The starting design is an antibody Fv that lies across helices and a loop of programmed cell death protein 5 from Hyalella azteca. All structures and binding outcomes here are computed predictions, not laboratory measurements.

Target: MRSQAQQQEQQERETTKKSIIGQVLSQEAAARLNTICLAKPDKGKQLEAFIINLATSGRLMGKMSEPELISIVEQLNKQTSKNTKVKFDRRRAALDSDSD

Starting design: VH: EVQLQESGPSLVKPSQTLSLTCSVTGDSLTFDAYSWIRKFPGNKLEYMGYISFFGSTAYHPSLKSRISITRDTSKNQHYLQLSSVTTEDTATYYCANGLLQYWGEGTLVTVSA VL: DIVLTQSPATLSVTPGDSVSLSCRASQSVGISLHWYQQKSHESPRLLIKYRRYLESGIPSRFSGSGSGTDFTLSINSVETEDFGMYFCQQTGEDPHTFGGGTKLEIK

Computed backbone of the complex, before any changes:
């Protein structure tokens, strides 16, 4: 059982993340993100974390458009596809180091 | 570490175009936004505009007819051009990343005849 | 343009005091309010982003609060290195704007 202060702090962090997403996406991009979250919840969470990271790391300015969001989704799909093709077991981390 | 450094002339004559370069090291421009800010005599800061990591731009409305922000991702550089300058454009010019986490050292540009 | 009004213009304190600096926006900026410190002959330094997100490397004696139109930067137990100018900036609407600043000086 977490303390009331810890539960409230966790709730405030989640509310802040939701507020950041609402501040940095255009209306059309937000609708697209919502559609992704409903269809593929794990991918939606990954995308949200990526967007928050862009915003808080100083890499995202203004409101992200829907085409811009789609370009990020495509880049993440390439990474996921590459990871799926390469990620057989733990030895891949060593092989990645070896191949370079 | 991300480091930004402004370069360009320190003295520009009225009616000329002010051209500044920001060189970025230790970062990639693929997902970065970059901003230009100036500080007037009297410590007033003005946000001039940005280029997003997607390459789109937004400018302060009072500057929109005179300002251009561009970048060259192969050189990790981005550029400010401000045309038709007057003495009122005398300021210290800073480049920075998107949320202004990293600032260049600033370069004083004086506009005088 | 959204006008950010910072108050007071100058705040004189003794090291060890705790202070609060105010930034008021002419209209709501949501949570898109950021705080910067600038010491003499230095570039500005980001302290707080999105009203309360402490930037990496900034001492925990700095904190931020507020939303909408009223924002506060707090410094718990001011140290001698904290003296200088403090600016707020909003990014909730274009054009992004800065406040006029508050000078924190030694009494």
């Amino acid at each position: 059982m977490r303390s009331q202060a810890q539960q409230q702090e966790q709730q405030e962090r989640e509310t802040t993340k939701k507020s950041i997403i609402g501040q940095v996406l255009s209306q059309e991009a937000a609708a697209r993100l919502n559609t992704i979250c409903l269809a593929k919840p794990d991918k939606g969470k990954q995308l949200e974390a990526f967007i928050i990271n862009l915003a808080t790391s100083g890499r995202l300015m203004g409101k992200m458009s829907e085409p811009e969001l789609i370009s990020i989704v495509e880049q993440l799909n390439k990474q996921t596809s590459k990871n799926t093709k390469v990620k057989f077991d733990r030895r891949r981390a060593a092989l990645d180091s070896d191949s370079d | 570490e991300v480091q930004l450094q402004e370069s360009g002339p320190s003295l520009v004559k009225p009616s000329q175009t002010l051209s500044l370069t920001c060189s970025v090291t230790g970062d990639s421009l693929t997902f970065d936004a970059y901003s230009w800010i100036r500080k007037f005599p009297g410590n007033k800061l003005e946000y001039m505009g940005y280029i997003s990591f997607f390459g789109s731009t937004a400018y302060h409305p009072s500057l929109k007819s005179r300002i251009s922000i561009t970048r060259d991702t192969s050189k990790n550089q981005h550029y400010l051009q401000l045309s038709s300058v007057t003495t009122e454009d005398t300021a210290t010019y800073y480049c920075a990343n998107g949320l202004l986490q990293y600032w260049g050292e600033g370069t004083l540009v004086t506009v005088s005849a | 343009d959204i006008v950010l009004t910072q108050s007071p213009a100058t705040l004189s304190v003794t090291p060890g005091d705790s202070v609060s600096l105010s930034c008021r926006a002419s209209q709501s900026v949501g949570i898109s309010l950021h705080w910067y410190q600038q010491k003499s002959h230095e570039s500005p330094r980001l302290l707080i982003k999105y009203r309360r997100y402490l930037e990496s490397g900034i001492p925990s004696r700095f904190s931020g609060s507020g939303s909408g139109t009223d924002f506060t930067l707090s410094i718990n137990s001011v140290e001698t290195e904290d003296f200088g100018m403090y600016f707020c900036q909003q990014t909730g609407e274009d054009p992004h704007t800065f406040g006029g600043g508050t000078k924190l000086e030694i009494k």

Numbering is sequential along each chain. Antibody residues are marked heavy or light, and unmarked residues belong to the target.

The heavy chain holds the target's loop: heavy Asp32 forms a salt bridge with Arg59, heavy Ala33 and heavy Tyr50 rest on Met61, and heavy Leu99 covers Gly58. Nearby, heavy Phe54 meets Met64, Glu68 and Ile72. The light chain follows the helix from Glu12 to Gln23. This design is the current lead, and each variant is built on and compared with the lead until a better one takes over.

Q: What happens to binding with heavy G98D, light G30N and light I31Y?

A: Predicted binding drops sharply. Both glycines skirted the target, while light Ile31 lay against Ser19, Ile20 and Gln23. Larger side chains may crowd these spots, but no reliable pose emerges to show it.

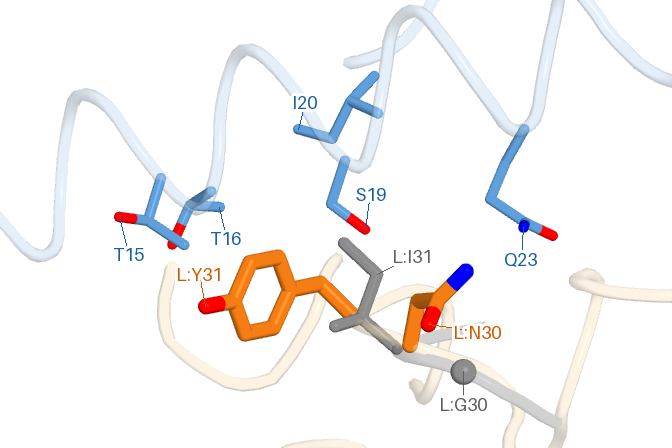
Light I31Y and G30N near Ser19, Ile20 and Gln23, with old side chains gray, new ones orange and target residues blue. Dashes in these pictures mark polar contacts in a single prediction; a bond that most other predictions lack is treated as absent in the text.

Q: Are heavy G98Y, light K49Y and light G92N tolerated without loss of affinity?

A: No, a large loss is predicted, and the placement becomes uncertain. Light Lys49 had hydrogen-bonded to the Thr56 backbone. The glycines, in CDR-H3 beside Gly58 and in CDR-L3 beside Gln23, may leave little room for side chains.

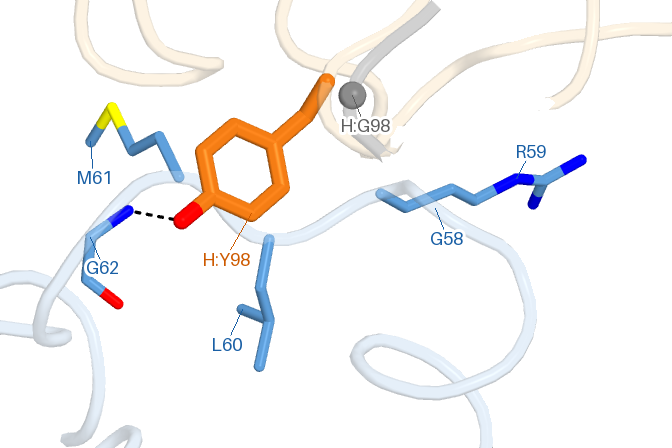
Heavy G98Y beside target residues Gly58 to Gly62.

Q: Are heavy F53A, L99N and Q101T worth making?

A: Probably not; binding is predicted to fall steeply. The variant removes a ring from Leu54 and Arg59, a leucine from Gly58 and a faint contact with Thr56 and Ser57. Lost packing is a plausible cause, though there is no dependable pose to check.

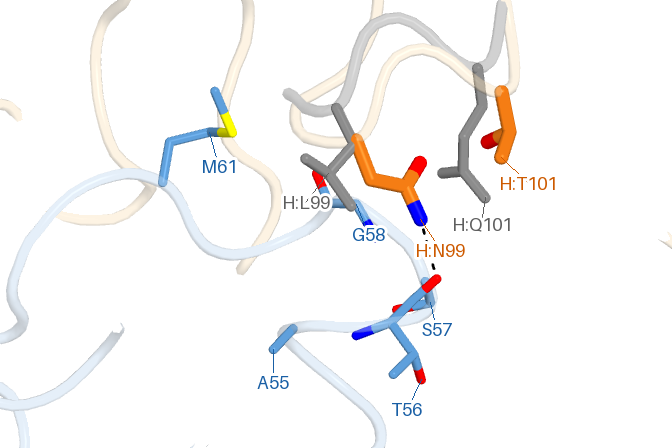
Heavy L99N and Q101T near Thr56, Ser57 and Gly58.

Q: How does binding respond to heavy F31E, heavy D32F and light S32V?

A: Predicted binding stays about level, and the lead stands. Heavy Glu31 takes over the Arg59 salt bridge, heavy Phe32 settles on Gly58 and Arg59, and light Val32 trades a hydrogen bond to Gln23 for packing. The pose shifts, and gains at Met61, Gly62 and Glu68 seem to offset losses at Ile20, Thr56 and Gly58.

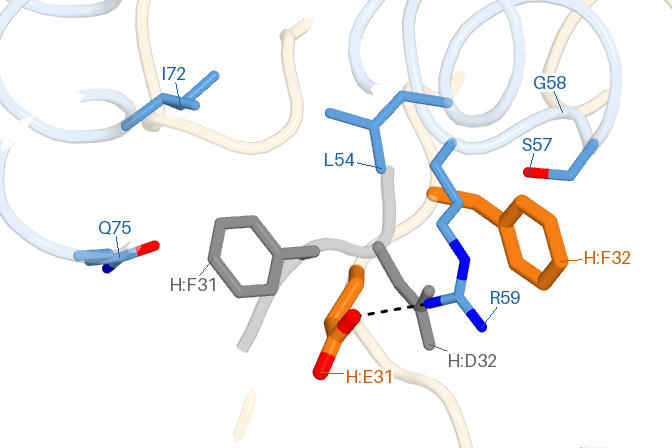
Heavy D32F and F31E near Gly58 and Arg59.

Q: Does affinity survive heavy S56A and L99P?

A: It is predicted to decline, with no trustworthy pose. Heavy Ser56 only brushed Glu68, whereas heavy Leu99 covered Gly58. Proline restricts the backbone and could distort CDR-H3, though its effect is not isolated.

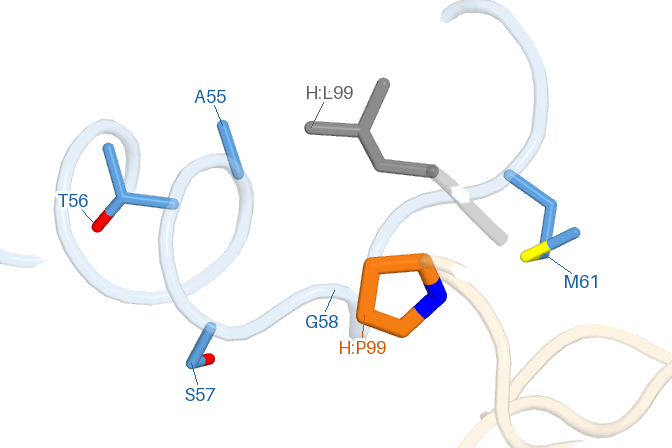
Heavy L99P near Thr56 and Gly58.

Q: Would light G30Y and R52K pay off?

A: Probably not; weaker binding is expected, and the pose is unresolved. Light Arg52 had paired with Glu12 and hydrogen-bonded to Thr16. Lysine keeps the charge but may not reach both, and tyrosine adds bulk beside Gln23.

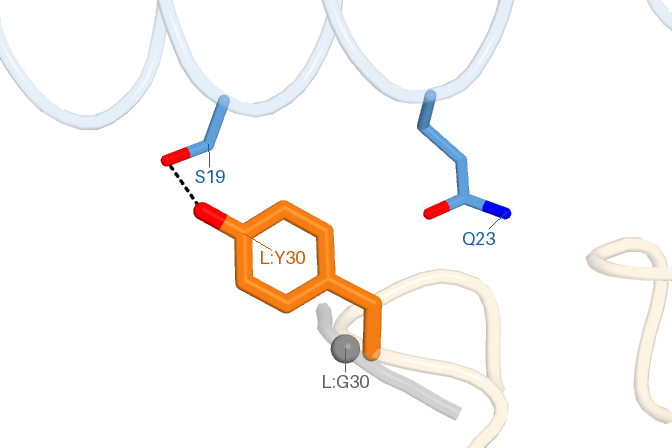
Light G30Y near Ser19 and Gln23.

Q: What do heavy F31Y and light S32F do to binding?

A: Predicted binding increases, and this variant becomes the current lead. Light Ser32 had hydrogen-bonded to Gln23, whereas light Phe32 spreads over Ser19, Ile20 and Gln23, likely burying more of the helix face. Heavy Tyr31 contacts the target only faintly. Elsewhere, light Ile31 exchanges Ile20 for Thr16, light Tyr50 gains Thr56, and heavy Leu29 reaches Arg59.

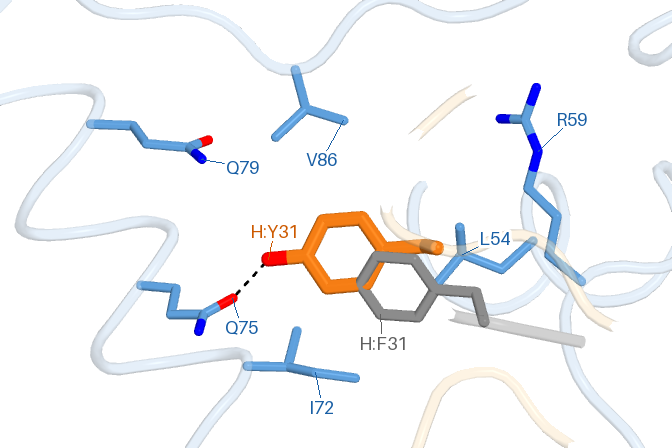
Heavy F31Y near Leu54, Arg59 and Gln75.

Q: Can heavy Y31Q and light Y53E be made without costing affinity?

A: No, predicted affinity falls. Both rings made only glancing contacts, heavy Tyr31 around Arg59 and light Tyr53 around Thr16, and their replacements do no more. Packing on Thr56 and Ser57 is lost, although heavy Ala33 gains a backbone hydrogen bond with Gly58. The new glutamate may also sit poorly near Glu12.

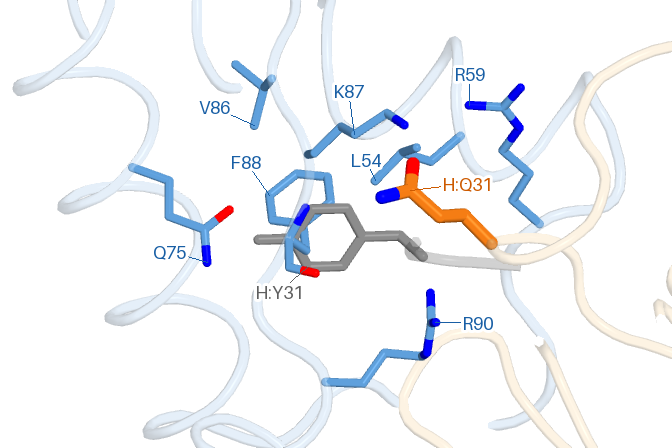
Heavy Y31Q near Arg59 and Arg90.

Q: Are heavy L29W and light K49D worthwhile?

A: Probably not; binding is predicted to weaken. Heavy Trp29 leans on Arg59 as leucine did. Light Asp49 swaps a faint Thr56 contact for a salt bridge with Arg92, and the backbone of light Gly92 gains a hydrogen bond to Gln23. These contacts do not explain the decline.

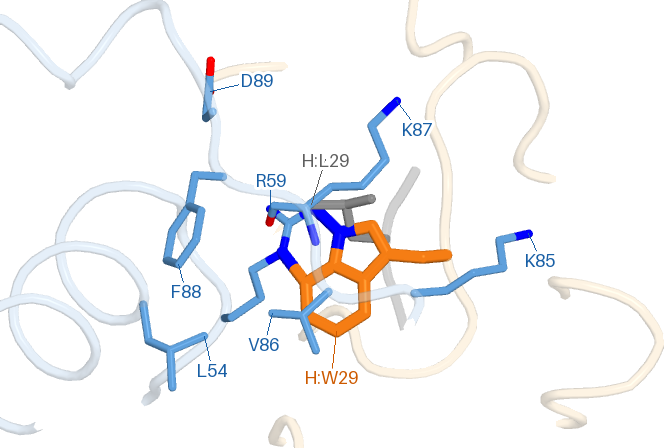
Heavy L29W near Leu54, Arg59 and Phe88.

Q: What becomes of binding with heavy S28D and L99N?

A: It is predicted to increase, making this the current lead. Heavy Ser28 had no stable partner, but heavy Asp28 engages Arg59 through both charge and backbone. Heavy Leu99 had rested on Thr56, while heavy Asn99 hydrogen-bonds to its backbone and covers Gly58. The pose shifts, shedding some packing on Ser57 and Arg59. L99N also appeared in an earlier, much weaker variant, so its value probably depends on the accompanying replacements.

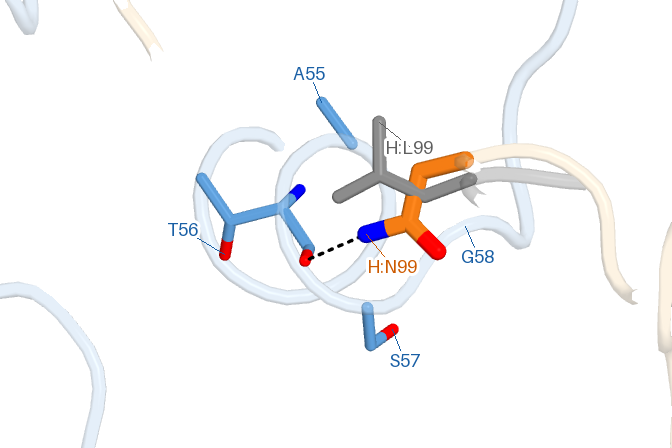
Heavy L99N near Thr56 and Gly58.

Q: Is affinity preserved with light F32Q and L54K?

A: No, a large loss is predicted. Light Gln32 merely grazes Gln23 where the ring covered Ser19, Ile20 and Gln23, and the backbone of light Thr91 loses its hydrogen bond to Gln23. Light Lys54 adds only a faint contact with Asp98, so the missing ring is the likelier cause.

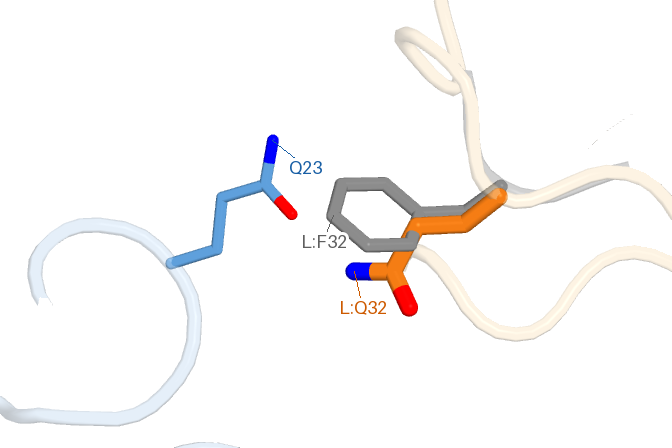
Light F32Q beside Gln23, with the old binder overlaid on the new pose.

Q: Are heavy S35A and light I31F a good trade?

A: Probably not; predicted binding falls a long way. Light Phe31 adds Thr15 to the isoleucine's contacts with Thr16 and Ser19, while heavy Ala35 loses a slight touch on Met61. Heavy Phe53 gains packing on Arg59, but heavy Asp28 loses its backbone hydrogen bond there. The contacts hardly account for so large a drop.

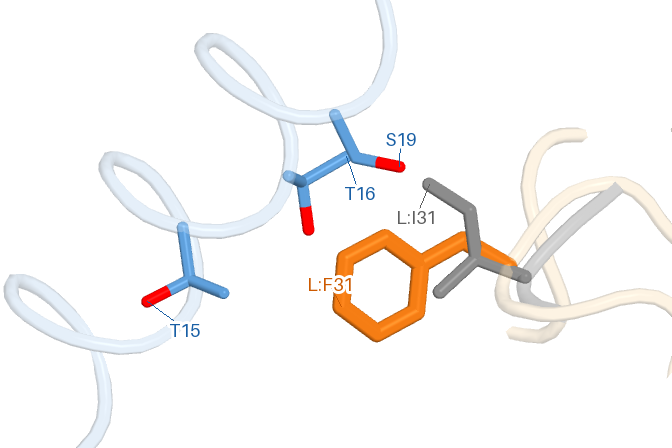
Light I31F near Thr15, Thr16 and Ser19.

Q: What happens to binding with heavy N99F and light F32N?

A: Predicted binding decreases greatly, and no convincing pose remains. Phenylalanine's side chain cannot make the hydrogen bond to the Thr56 backbone, and asparagine offers little cover for Ile20. Either mismatch could be responsible.

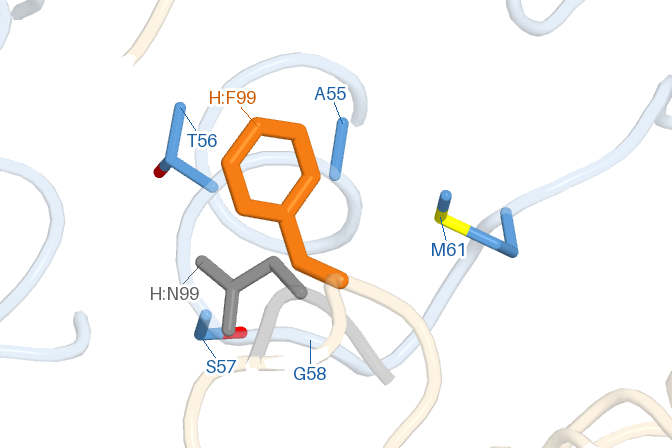
Heavy N99F near Thr56 and Gly58.

Q: Are heavy S56R and light D94E tolerated?

A: Yes, predicted affinity even improves, and this becomes the current lead. Neither old residue had a lasting contact. Heavy Arg56 is long enough to form a salt bridge with Glu68 and a hydrogen bond to the Lys63 backbone. It probably matters more than light Glu94, which just skims Gly62.

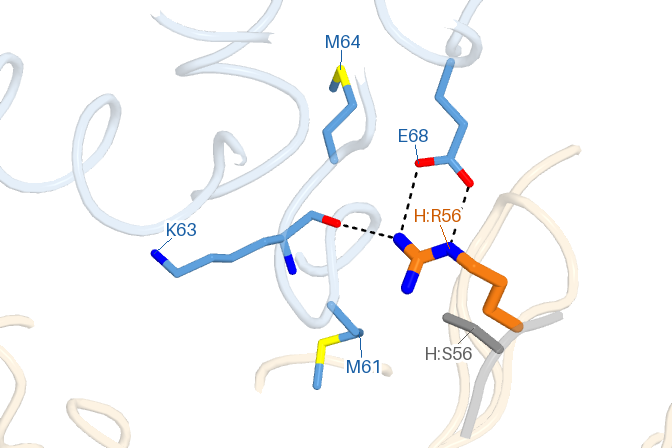
Heavy S56R near Lys63 and Glu68.

Q: Is there anything to gain from heavy Y31F, light F32Y and light H96Y?

A: Probably not; much weaker binding is expected. Heavy Phe31 loses a faint Arg59 contact. Light Tyr32 hydrogen-bonds to the Ile20 backbone but packs only on Gln23, while light Tyr96 firms up contact with Met61 and bonds to the Gly62 backbone. The pose shifts, and light Tyr50 leaves Ile20 and Thr56. The new bonds apparently fail to repay the lost packing.

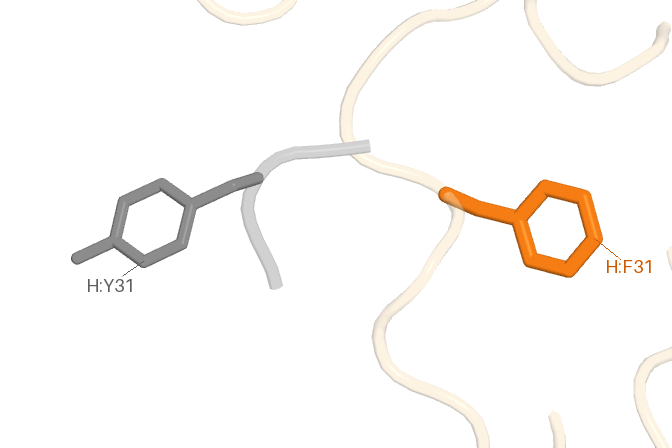
Heavy Y31F, with the old binder overlaid on the new pose and no target residue close enough to draw.

Q: How do heavy A33V and light G30D affect binding?

A: Predicted binding barely changes, so the lead stays. Heavy Val33 sits on Arg59 and Met61 as alanine did, and light Asp30 adds a slight touch on Ser19. The pose moves, giving up contacts with Lys63 and Met64.

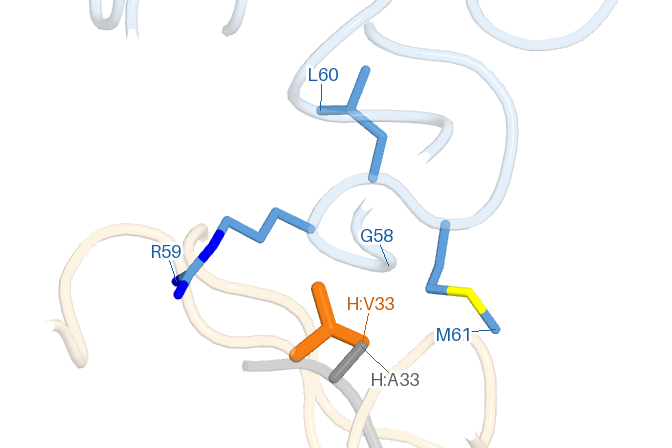
Heavy A33V beside Arg59 and Met61.

Q: Does affinity hold with heavy D32L, A33V and S52T?

A: Yes, it is predicted to improve, and this becomes the current lead. Heavy Leu32 packs on Arg59 in place of the salt bridge. Heavy Val33 adds Leu60 and a backbone-to-backbone hydrogen bond with Gly58, while heavy Thr52, like serine, only brushes Met61. The shifted pose lets the heavy Thr30 backbone bond to Arg59 and light His96 rest on Met61, at the cost of contacts from Gly62 to Met64. A33V brought no gain alongside light G30D, so the snugger fit may need the combination.

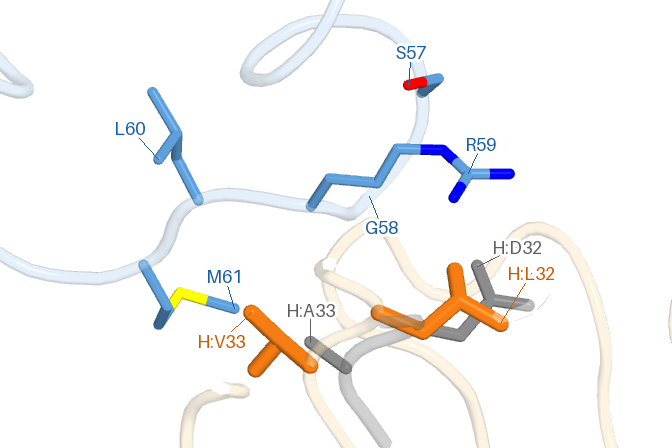
Heavy A33V and D32L along target residues Gly58 to Met61.

Q: Are heavy Y50I and T52R worth it?

A: Probably not; a steep fall in binding is predicted, with no reliable pose. Isoleucine removes the ring that lay on Met61, and arginine may crowd the same spot.

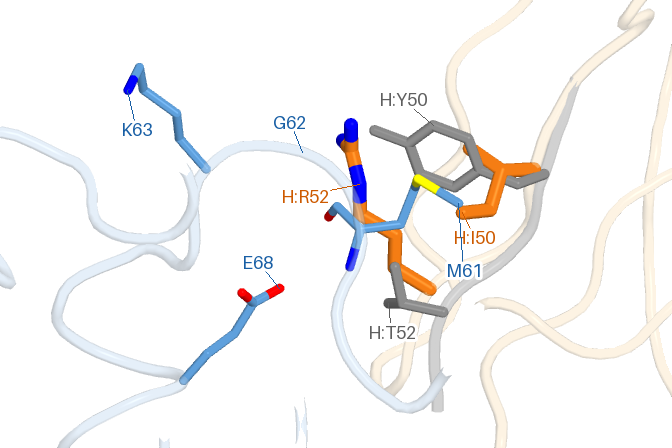
Heavy T52R and Y50I near Met61, Gly62 and Glu68, with the variant overlaid on the earlier design's pose.

The best design overall carries heavy S28D, F31Y, D32L, A33V, S52T, S56R and L99N, with light S32F and D94E. It is predicted to bind far better than the start, with a confidently modelled interface.

Final design: VH: EVQLQESGPSLVKPSQTLSLTCSVTGDDLTYLVYSWIRKFPGNKLEYMGYITFFGRTAYHPSLKSRISITRDTSKNQHYLQLSSVTTEDTATYYCANGNLQYWGEGTLVTVSA VL: DIVLTQSPATLSVTPGDSVSLSCRASQSVGIFLHWYQQKSHESPRLLIKYRRYLESGIPSRFSGSGSGTDFTLSINSVETEDFGMYFCQQTGEEPHTFGGGTKLEIK

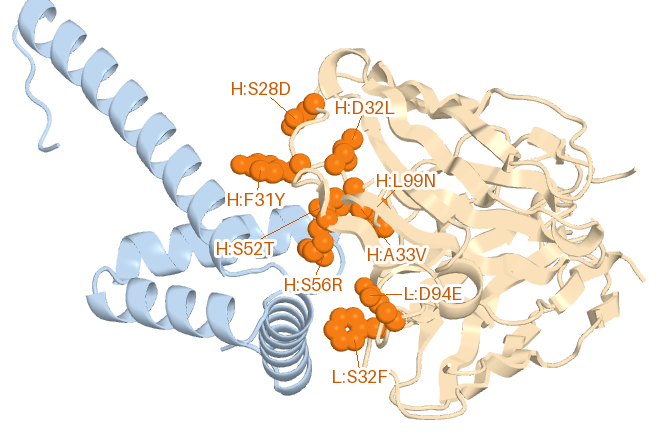
The whole final complex, with the target pale blue, the binder pale orange and side chains that differ from the start as orange spheres.

The predictions favor a close grip on the target's Gly58 to Met61 loop. Arg59 suits an aspartate at heavy 28, with nonpolar packing from heavy Leu32 and heavy Val33. Met61 is enclosed by heavy Val33, heavy Tyr50 and light His96, while heavy Tyr31 ends up against Phe50, Leu54, Arg59 and Ile72. On either side, they favor an asparagine at heavy 99 for the Thr56 backbone and an arginine at heavy 56 for Glu68.

Along the helix, they favor phenylalanine at light 32 over Ser19, Ile20 and Gln23, flanked by light Ile31 and light Tyr50, with light Arg51 and light Arg52 meeting the acidic Glu9 and Glu12 patch.

They disfavor swapping light Phe32 for glutamine, asparagine or tyrosine, placing rings at light 31, enlarging heavy Gly98, and putting proline or phenylalanine at heavy 99. Each was tried only alongside other replacements, so these are cautions about combinations, not proven single effects.